The nanobody covers a largely helical face of its target, a bacterial NYN domain-containing protein, where aromatic and aliphatic side chains lie among charged residues and neighboring loops. All structures and outcomes here are computed predictions of the interface, and none has been measured.

Target sequence: MQKPLDNFAYIDNTNLYKGCKAEGFKVDYIKFRRYLTERHKVKIAYMFIGFVAGNEEMYKQFQEWGYTLIFKPTIPNEGAIKGNCDAELVLQATIDFYEKKYEQAIIVTSDGDFACLVKFLQKSNSLGAILSPRLSERCSSLLKRIGVKITFLPEVKNLIEYIK

Starting nanobody: QVQLQESGGGLVQPGGSLRLSCAASGRDIDDYLMSWFRQAPGKEREFVATAPREGFRPFYADSVQGRFTVSRDNAKNTVYLQMNSLKPEDTAVYYCAIREAFGPGDGYEYWGQGTQVTVSS

Here is the predicted structure of the unmutated complex.
């Protein structure tokens, strides 16, 4: 029998970090990576993040902790507002779907800008979960109206929070 | 709005030590990435060291690795750069800079005015 594929996670890191902080806790990235493996069978955890000079050791730590980093293209910071990594996330998840690399995708965001990707994955029976860093009242209504199950990370904060 | 004030610069002999401080005001810096940069006359500003959030390791430029140590005291809203085994090529104005750890953009949001470090005989 052919072995079932594992899942991939697609993490909007700014949304994850800021969302959890706004809900009163800091995410522990080691615990979160474990949570993704144990609860969602995640083999590859893609983290979408901007590149900042001087952060090379932090990026190495994320990789040591089991994240695969995808850097968004950067424009020199001359006062312009940089784009976000939404396009990179959607593109990677879509390519990986058509190349049949995962059984299901785990999308880590509370941002409604990902509603089109979520609808596509749901329609294709390839959506494993949405993990929202924000509680339901602060999660995008665009995501909630799709009618898919959303796990709200503050409700499992005891499994993923950083404790000094 | 964050204001940064560097201190601790001065004149020192080769092989000597200095400890720089960067005090932040106007905002709690617990979730900020704080870094040291330096600029020698006629040269571009270059990265020196990063004092990341708790739980992350510091990062150093190759030219200072093993000689400089960065640390932070969140209770005092202050970052330190301990500079040992100083060399003439370490002569520069040292700046601290701060950004949200995972904010947008690839640069630093706030910069201090700088403190002069001079290493000479």
């Amino acid at each position: 029998m052919q072995k079932p594929l594992d899942n991939f996670a697609y993490i909007d890191n700014t949304n994850l970090y800021k969302g959890c902080k706004a809900e009163g806790f800091k995410v522990d990235y080691i615990k979160f990576r474990r949570y993704l493996t144990e609860r969602h069978k995640v083999k590859i955890a893609y983290m979408f993040i901007g590149f900042v000079a001087g952060n090379e050791e932090m990026y190495k730590q994320f990789q040591e902790w089991g994240y695969t980093l995808i850097f968004k293209p950067t424009i020199p910071n001359e006062g312009a507002i940089k784009g976000n990594c939404d396009a990179e996330l959607v593109l990677q998840a879509t390519i990986d779907f058509y190349e049949k690399k995962y059984e299901q995708a785990i999308i880590v965001t509370s941002d409604g800008d990902f509603a089109c990707l979520v609808k596509f994955l749901q329609k294709s029976n390839s959506l494993g979960a949405i993990l929202s860093p924000r509680l339901s009242e602060r999660c995008s209504s665009l995501l909630k109206r799709i009618g898919v199950k959303i796990t709200f990370l503050p409700e499992v904060k005891n499994l993923i929070e950083y404790i000094k | 709005q964050v204001q940064l004030q560097e201190s601790g610069g001065g004149l020192v002999q080769p092989g000597g030590s200095l400890r720089l401080s960067c005090a932040a005001s106007g905002r709690d810096i617990d979730d900020y990435l704080m870094s040291w940069f330096r600029q020698a006359p006629g040269k571009e500003r270059e990265f020196v060291a990063t004092a990341p959030r708790e739980g992350f390791r510091p990062f150093y430029a190759d030219s200072v690795q093993g000689r400089f140590t960065v640390s932070r005291d969140n209770a005092k809203n202050t970052v330190y750069l301990q500079m040992n085994s100083l060399k003439p090529e370490d002569t520069a104005v040292y700046y601290c800079a701060i950004r949200e750890a995972f904010g947008p953009g690839d640069g630093y949001e706030y910069w201090g005015q700088g403190t002069q470090v001079t290493v000479s005989s």

Numbering runs sequentially along each chain rather than following an antibody scheme. Every substitution is in the nanobody, and each candidate is built on and compared with the running best, initially the starting design.

## Candidate 1: positions 56 and 108

Phe56→Lys in CDR2 and Tyr108→Ile in CDR3 give a poorer predicted binder. Phe56 normally rests against the target's Met58, Gln61, Phe62 and Trp65, and Tyr108 against its Val52. The variant has no reliable pose. A charge probably suits Phe56's greasy surroundings badly, but the two effects cannot be separated.

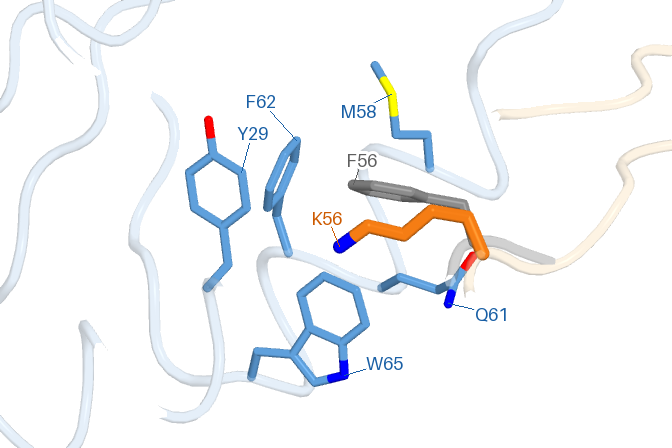
Phe56→Lys, overlaid on the earlier pose near target Met58, Phe62 and Trp65, with the old side chain gray, the new one orange and target residues blue. Here and below, any dashes link polar atoms that lie close in one sampled model; the description keeps to bonds found in a majority of the models.

## Candidate 2: position 31

With Asp31→Ser in CDR1, predicted affinity falls. The aspartate hydrogen-bonds to the target's Tyr17 and forms salt bridges with its Lys21 and Lys26. The model cannot place the serine variant with confidence, but losing a negative charge beside those lysines is a likely cause.

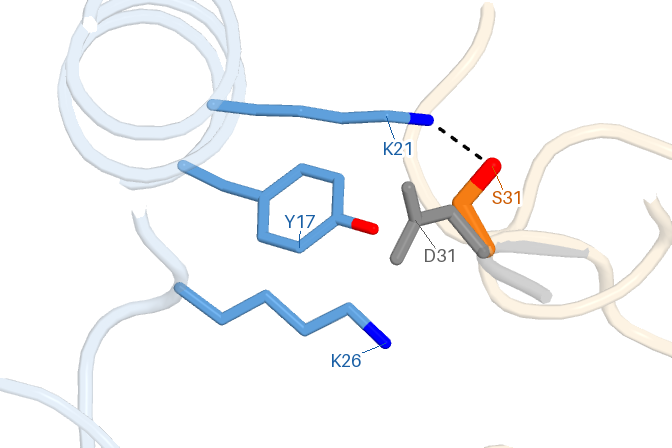
Asp31→Ser beside target Tyr17, Lys21 and Lys26.

## Candidate 3: positions 57 and 107

The calculation disfavors Arg57→Lys in CDR2 combined with Gly107→Ser in CDR3. Arg57 pairs with the target's Glu57 and Glu64, while Gly107 has no lasting contact. No dependable pose emerges. Lysine keeps the charge without arginine's broad hydrogen-bonding group, though serine could equally be disturbing CDR3.

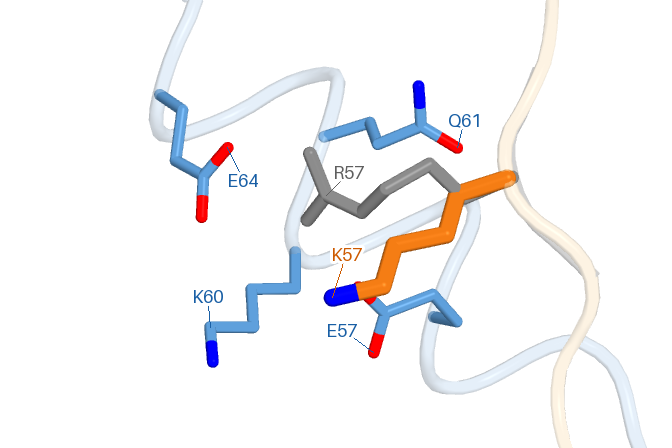
Arg57→Lys, overlaid on the earlier pose near target Glu57, Gln61 and Glu64.

## Candidate 4: position 102

Phe102→Tyr in CDR3 underperforms in silico. The phenylalanine lies against the target's Tyr17, Ile49, Met58 and Phe62, with its backbone hydrogen-bonded to Thr14. The variant's placement is uncertain, so it is only an inference that the added hydroxyl makes the ring fit this site poorly.

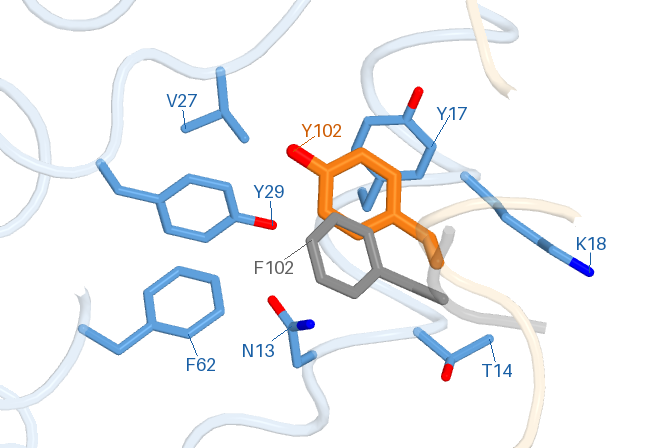
Phe102→Tyr, overlaid on the earlier pose near target Thr14, Tyr17 and Phe62.

## Candidate 5: positions 33 and 59

Predicted affinity rises sharply with Leu33→Asn in CDR1 and Phe59→Trp in CDR2. Where leucine only leaned on the target's Asn55, asparagine hydrogen-bonds to it, a natural match between amides. Phe59 lay along target Gly54, Glu56 and Glu57, whereas the larger tryptophan covers Glu57 and Met58.

The pose shifts, giving binder Arg99 a hydrogen bond to the target's Ala53 backbone and the backbone of binder Ala101 one to its Asn55. The binder gives up Asp31's bond to Tyr17 and the contacts of Phe47 and Thr50 with Gly54. Neither substitution can take sole credit, and both enter the running best.

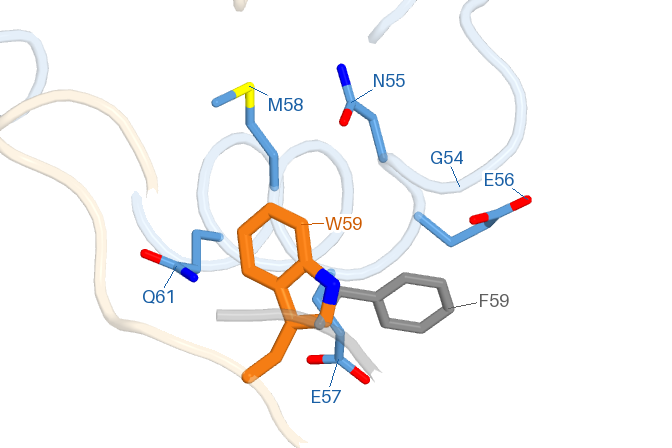
Phe59→Trp beside target Gly54, Glu57 and Met58.

## Candidate 6: positions 55 and 99

Gly55→Leu in CDR2 with Arg99→Pro in CDR3 is predicted to bind far more weakly. Leucine reaches the target's Asp28, Tyr29, Trp65 and Tyr162, where glycine made almost no contact. Proline, however, loses Arg99's hold on target Val52 and Ala53, and the pose moves, breaking the hydrogen bonds to Asn55. A distorted CDR3 may outweigh the added packing.

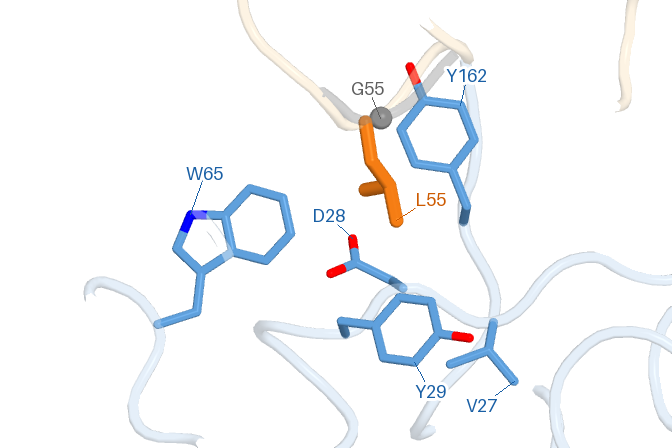
Gly55→Leu beside target Asp28, Tyr29, Trp65 and Tyr162.

## Candidate 7: positions 31, 57 and 101

Asp31→Gly, Arg57→His and, in CDR3, Ala101→Val make a much poorer predicted binder. Glycine gives up the salt bridge to the target's Lys21, and histidine keeps the contact with Gln61 but loses the bridge to Glu64. Valine adds packing against target Met58, which apparently cannot make up for the missing charge pairs.

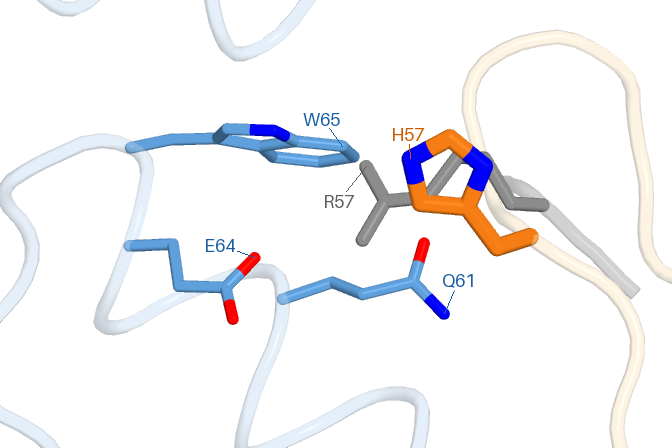
Arg57→His beside target Gln61, Glu64 and Trp65.

## Candidate 8: positions 56 and 105

Pairing Phe56→Gly with Gly105→Pro in CDR3 is strongly disfavored by the calculation. Glycine removes the ring that sits among the target's Tyr29, Met58, Phe62 and Trp65, while proline stiffens a loop position that only brushed its Val52. Either could be responsible, and there is no trustworthy pose to consult.

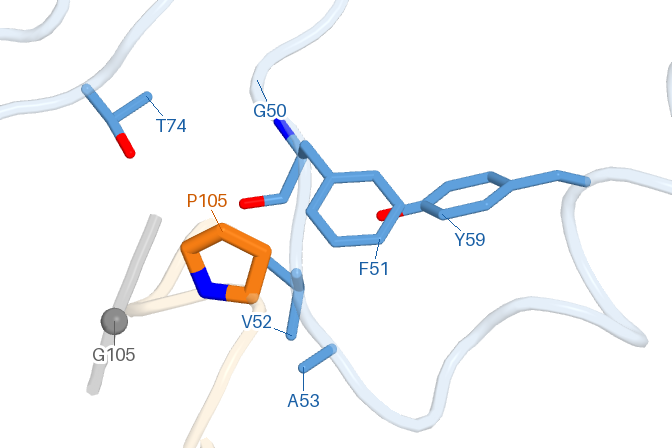
Gly105→Pro, overlaid on the earlier pose near target Phe51, Val52 and Thr74.

## Candidate 9: positions 31, 33 and 55

Predicted affinity falls steeply with Asp31→Asn, Asn33→Arg and Gly55→Ala. The first removes the charge facing the target's Lys21, the second replaces the partner of its Asn55 with a long cation, and the third adds a methyl near its Trp65. The model settles on no clear arrangement, leaving the cause unresolved.

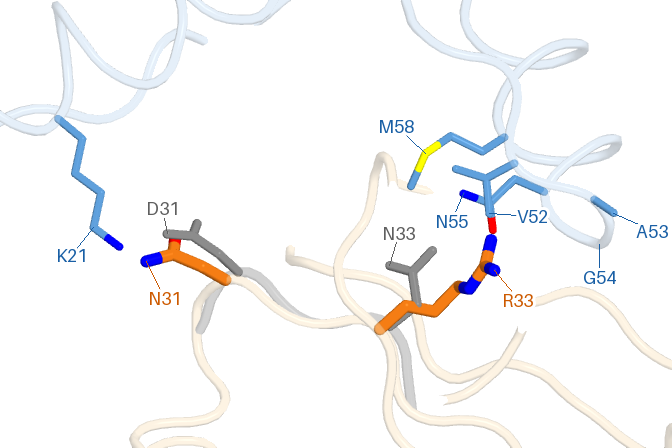
Asn33→Arg and Asp31→Asn, overlaid on the earlier pose near target Asn55 and Lys21.

## Candidate 10: positions 53, 59 and 102

Arg53→His in CDR2, Trp59→Tyr and Phe102→Glu leave predicted affinity about level. Histidine meets the target's Tyr17 and hydrogen-bonds to Lys26, where arginine had little contact. Tyrosine lies along target Gly54, Glu56 and Glu57, as the original phenylalanine did. Glutamate trades Phe102's contacts with Tyr29, Met58 and Phe62 for hydrogen bonds to Asn13 and Thr14. In this shifted pose, polar gains seem to offset lost packing, and the running best stays.

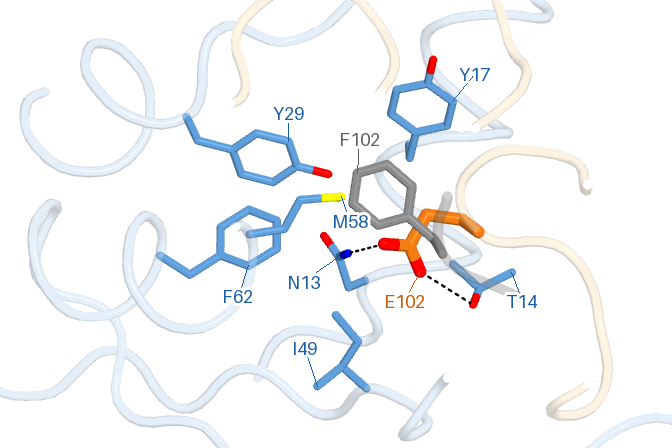
Phe102→Glu beside target Asn13, Thr14, Tyr17 and Phe62.

## Candidate 11: position 54

On its own, Glu54→Pro in CDR2 underperforms badly in silico. Glutamate forms salt bridges with the target's Lys26 and Lys164, while proline retains only the contact with Tyr162. This suggests that the lysines need an acidic partner, although proline may also strain the loop.

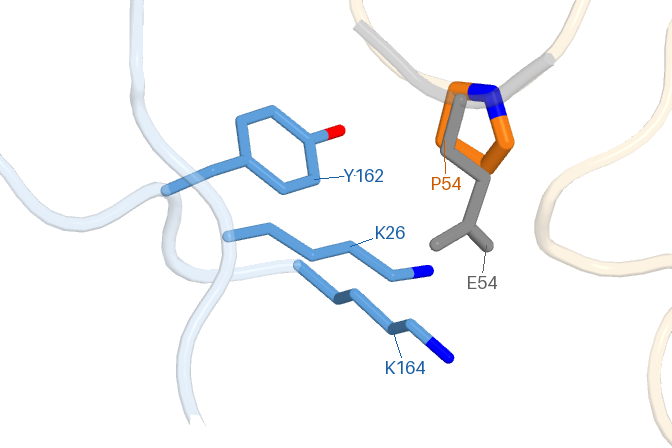
Glu54→Pro beside target Lys26, Tyr162 and Lys164.

## Candidate 12: position 55

The Gly55→Met variant is predicted to bind more tightly. Glycine only grazed the target's Trp65 and Tyr162, whereas methionine settles against them and against Asp28, Tyr29 and Ile30. A flexible, nonpolar chain probably fills unused space here. Leucine reached much the same patch, which casts suspicion on the accompanying proline in candidate 6. Met55 joins the running best.

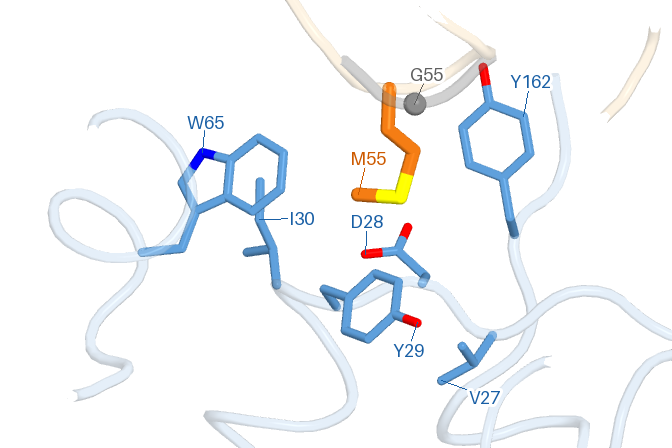
Gly55→Met beside target Tyr29, Ile30, Trp65 and Tyr162.

## Candidate 13: positions 55 and 102

Met55→Lys together with Phe102→Asp sends predicted affinity far down. Lysine gains a salt bridge to the target's Asp28 but leaves Tyr29, Ile30 and Trp65. Aspartate hydrogen-bonds to target Asn13, Thr14 and the Gly50 backbone while abandoning Tyr17, Tyr29, Met58 and Phe62. The polar gains seem too small to cover losing both hydrophobic anchors.

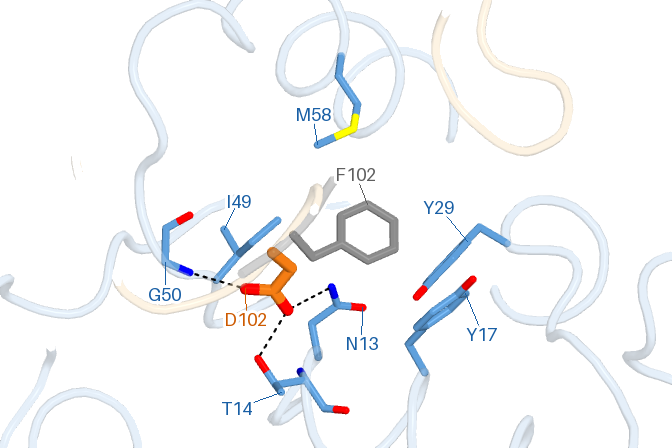
Phe102→Asp beside target Asn13, Thr14, Gly50 and Met58.

## Candidate 14: positions 99, 100 and 106

The calculation is essentially indifferent to Arg99→Ile, Glu100→Leu and Asp106→Ala, all in CDR3. Isoleucine loses the hydrogen bond to the target's Ala53 and only skims Val52, and the other positions make little contact before or after. Binder Asp31 and Arg53 gain contacts with target Tyr17, perhaps compensating. Arg99 thus looks replaceable, though nothing is carried forward.

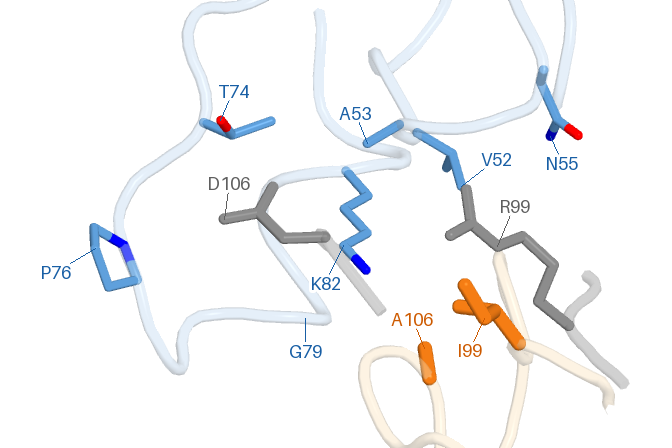
Arg99→Ile and Asp106→Ala near target Val52, Ala53 and Gly79.

## Candidate 15: positions 55, 56 and 102

Combining Met55→Gly, Phe56→Leu and Phe102→Tyr yields a far poorer predicted binder. The pose changes, with glycine contacting nothing steadily and leucine leaving the target's Met58, Phe62 and Trp65 for its Glu57. Tyrosine ends up against Tyr29, Trp65 and Tyr162, the patch Met55 had occupied. Together, the original side chains appear to set the binder's position.

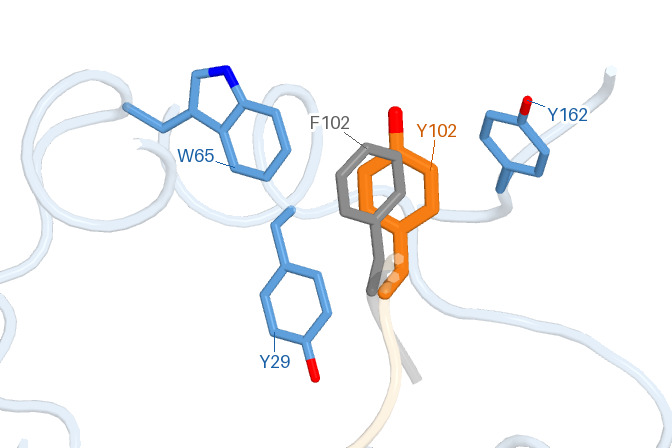
Phe102→Tyr near target Tyr29, Trp65 and Tyr162, with the old binder overlaid on the new pose.

## Candidate 16: positions 31, 57 and 105

Asp31→Glu, Arg57→Ser and Gly105→Leu lower predicted affinity. Glutamate still pairs with the target's Lys21 but not Lys26, although binder Asp30 gains a bridge to Lys21. Serine keeps the backbone hydrogen bond to target Gln61 while losing the packing there and the bridge to Glu64. Leucine hardly engages the target. The lost Arg57 contacts are a plausible, unisolated cause.

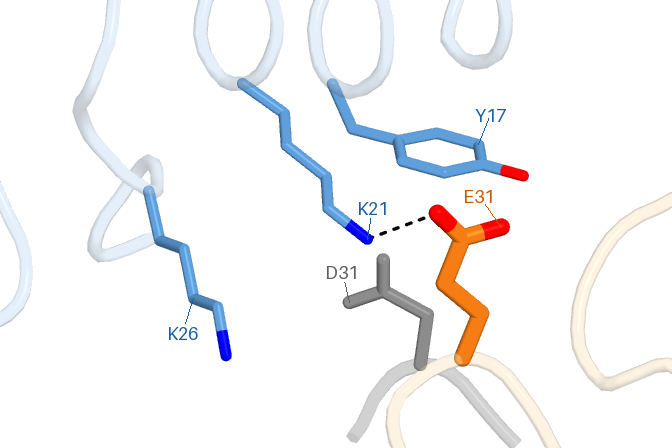
Asp31→Glu beside target Tyr17, Lys21 and Lys26.

## Candidate 17: positions 34, 53 and 106

Met34→Ala in CDR1, Arg53→Ile and Asp106→Glu outperform the running best in silico. Isoleucine packs against the target's Tyr17, which arginine only brushed, and removes a positive charge near its Lys26. Binder Asp30 gains a salt bridge to Lys21 and Asp31 a hydrogen bond to Tyr17, while Ala101 loses its bond to Asn55 and Phe102 its contact with Tyr29. Positions 34 and 106 make no steady contact in either form, so Ile53 is the most visible explanation, but indirect effects remain possible. All three are kept.

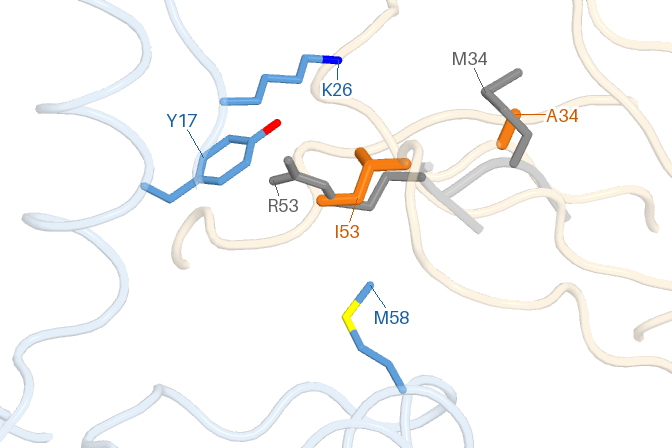
Arg53→Ile and Met34→Ala, shown with target Tyr17, Lys26 and Met58.

## The resulting design

Candidate 17 is the overall best, carrying Leu33→Asn, Met34→Ala, Arg53→Ile, Gly55→Met, Phe59→Trp and Asp106→Glu. It is a much better predicted binder than the start, with a confidently modelled interface.

Final nanobody: QVQLQESGGGLVQPGGSLRLSCAASGRDIDDYNASWFRQAPGKEREFVATAPIEMFRPWYADSVQGRFTVSRDNAKNTVYLQMNSLKPEDTAVYYCAIREAFGPGEGYEYWGQGTQVTVSS

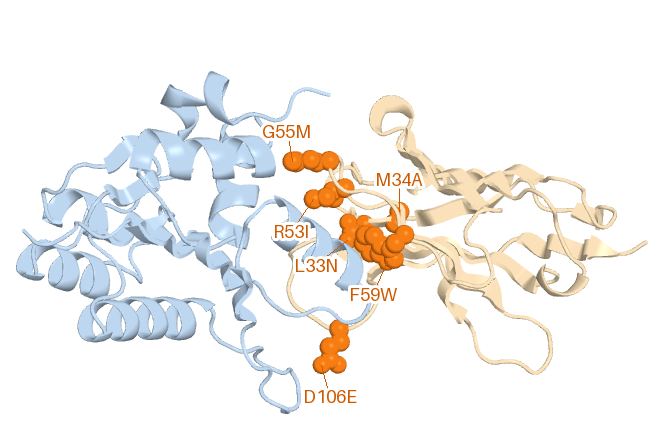
The final complex, with the target pale blue, the binder pale orange and side chains that differ from the start as orange spheres.

## What the predictions favor

The predictions favor a hydrophobic center, with binder Met55 against the target's Tyr29, Ile30, Trp65 and Tyr162, and Phe56 and Phe102 around its Met58 and Phe62. Binder Trp59 on target Met58 and Ile53 on Tyr17 extend that packing, although each arrives with other substitutions, including Asn33 alongside Trp59.

Around this center, they favor complementary charges: acidic binder residues at 30, 31 and 54 facing the target's Lys21, Lys26 and Lys164, and Arg57 facing its Glu64. Binder positions 99, 100 and 106 look more tolerant.

The clearest things to avoid are serine at 31, proline at 54 and tyrosine at 102, each disfavored alone. Replacing Phe56 or Arg57, putting lysine at 55, or adding proline to CDR3 also fares poorly, though only combinations test these. Glutamate at 102 breaks even in one shifted pose, but exchanging central packing for polar contacts never yields a predicted gain.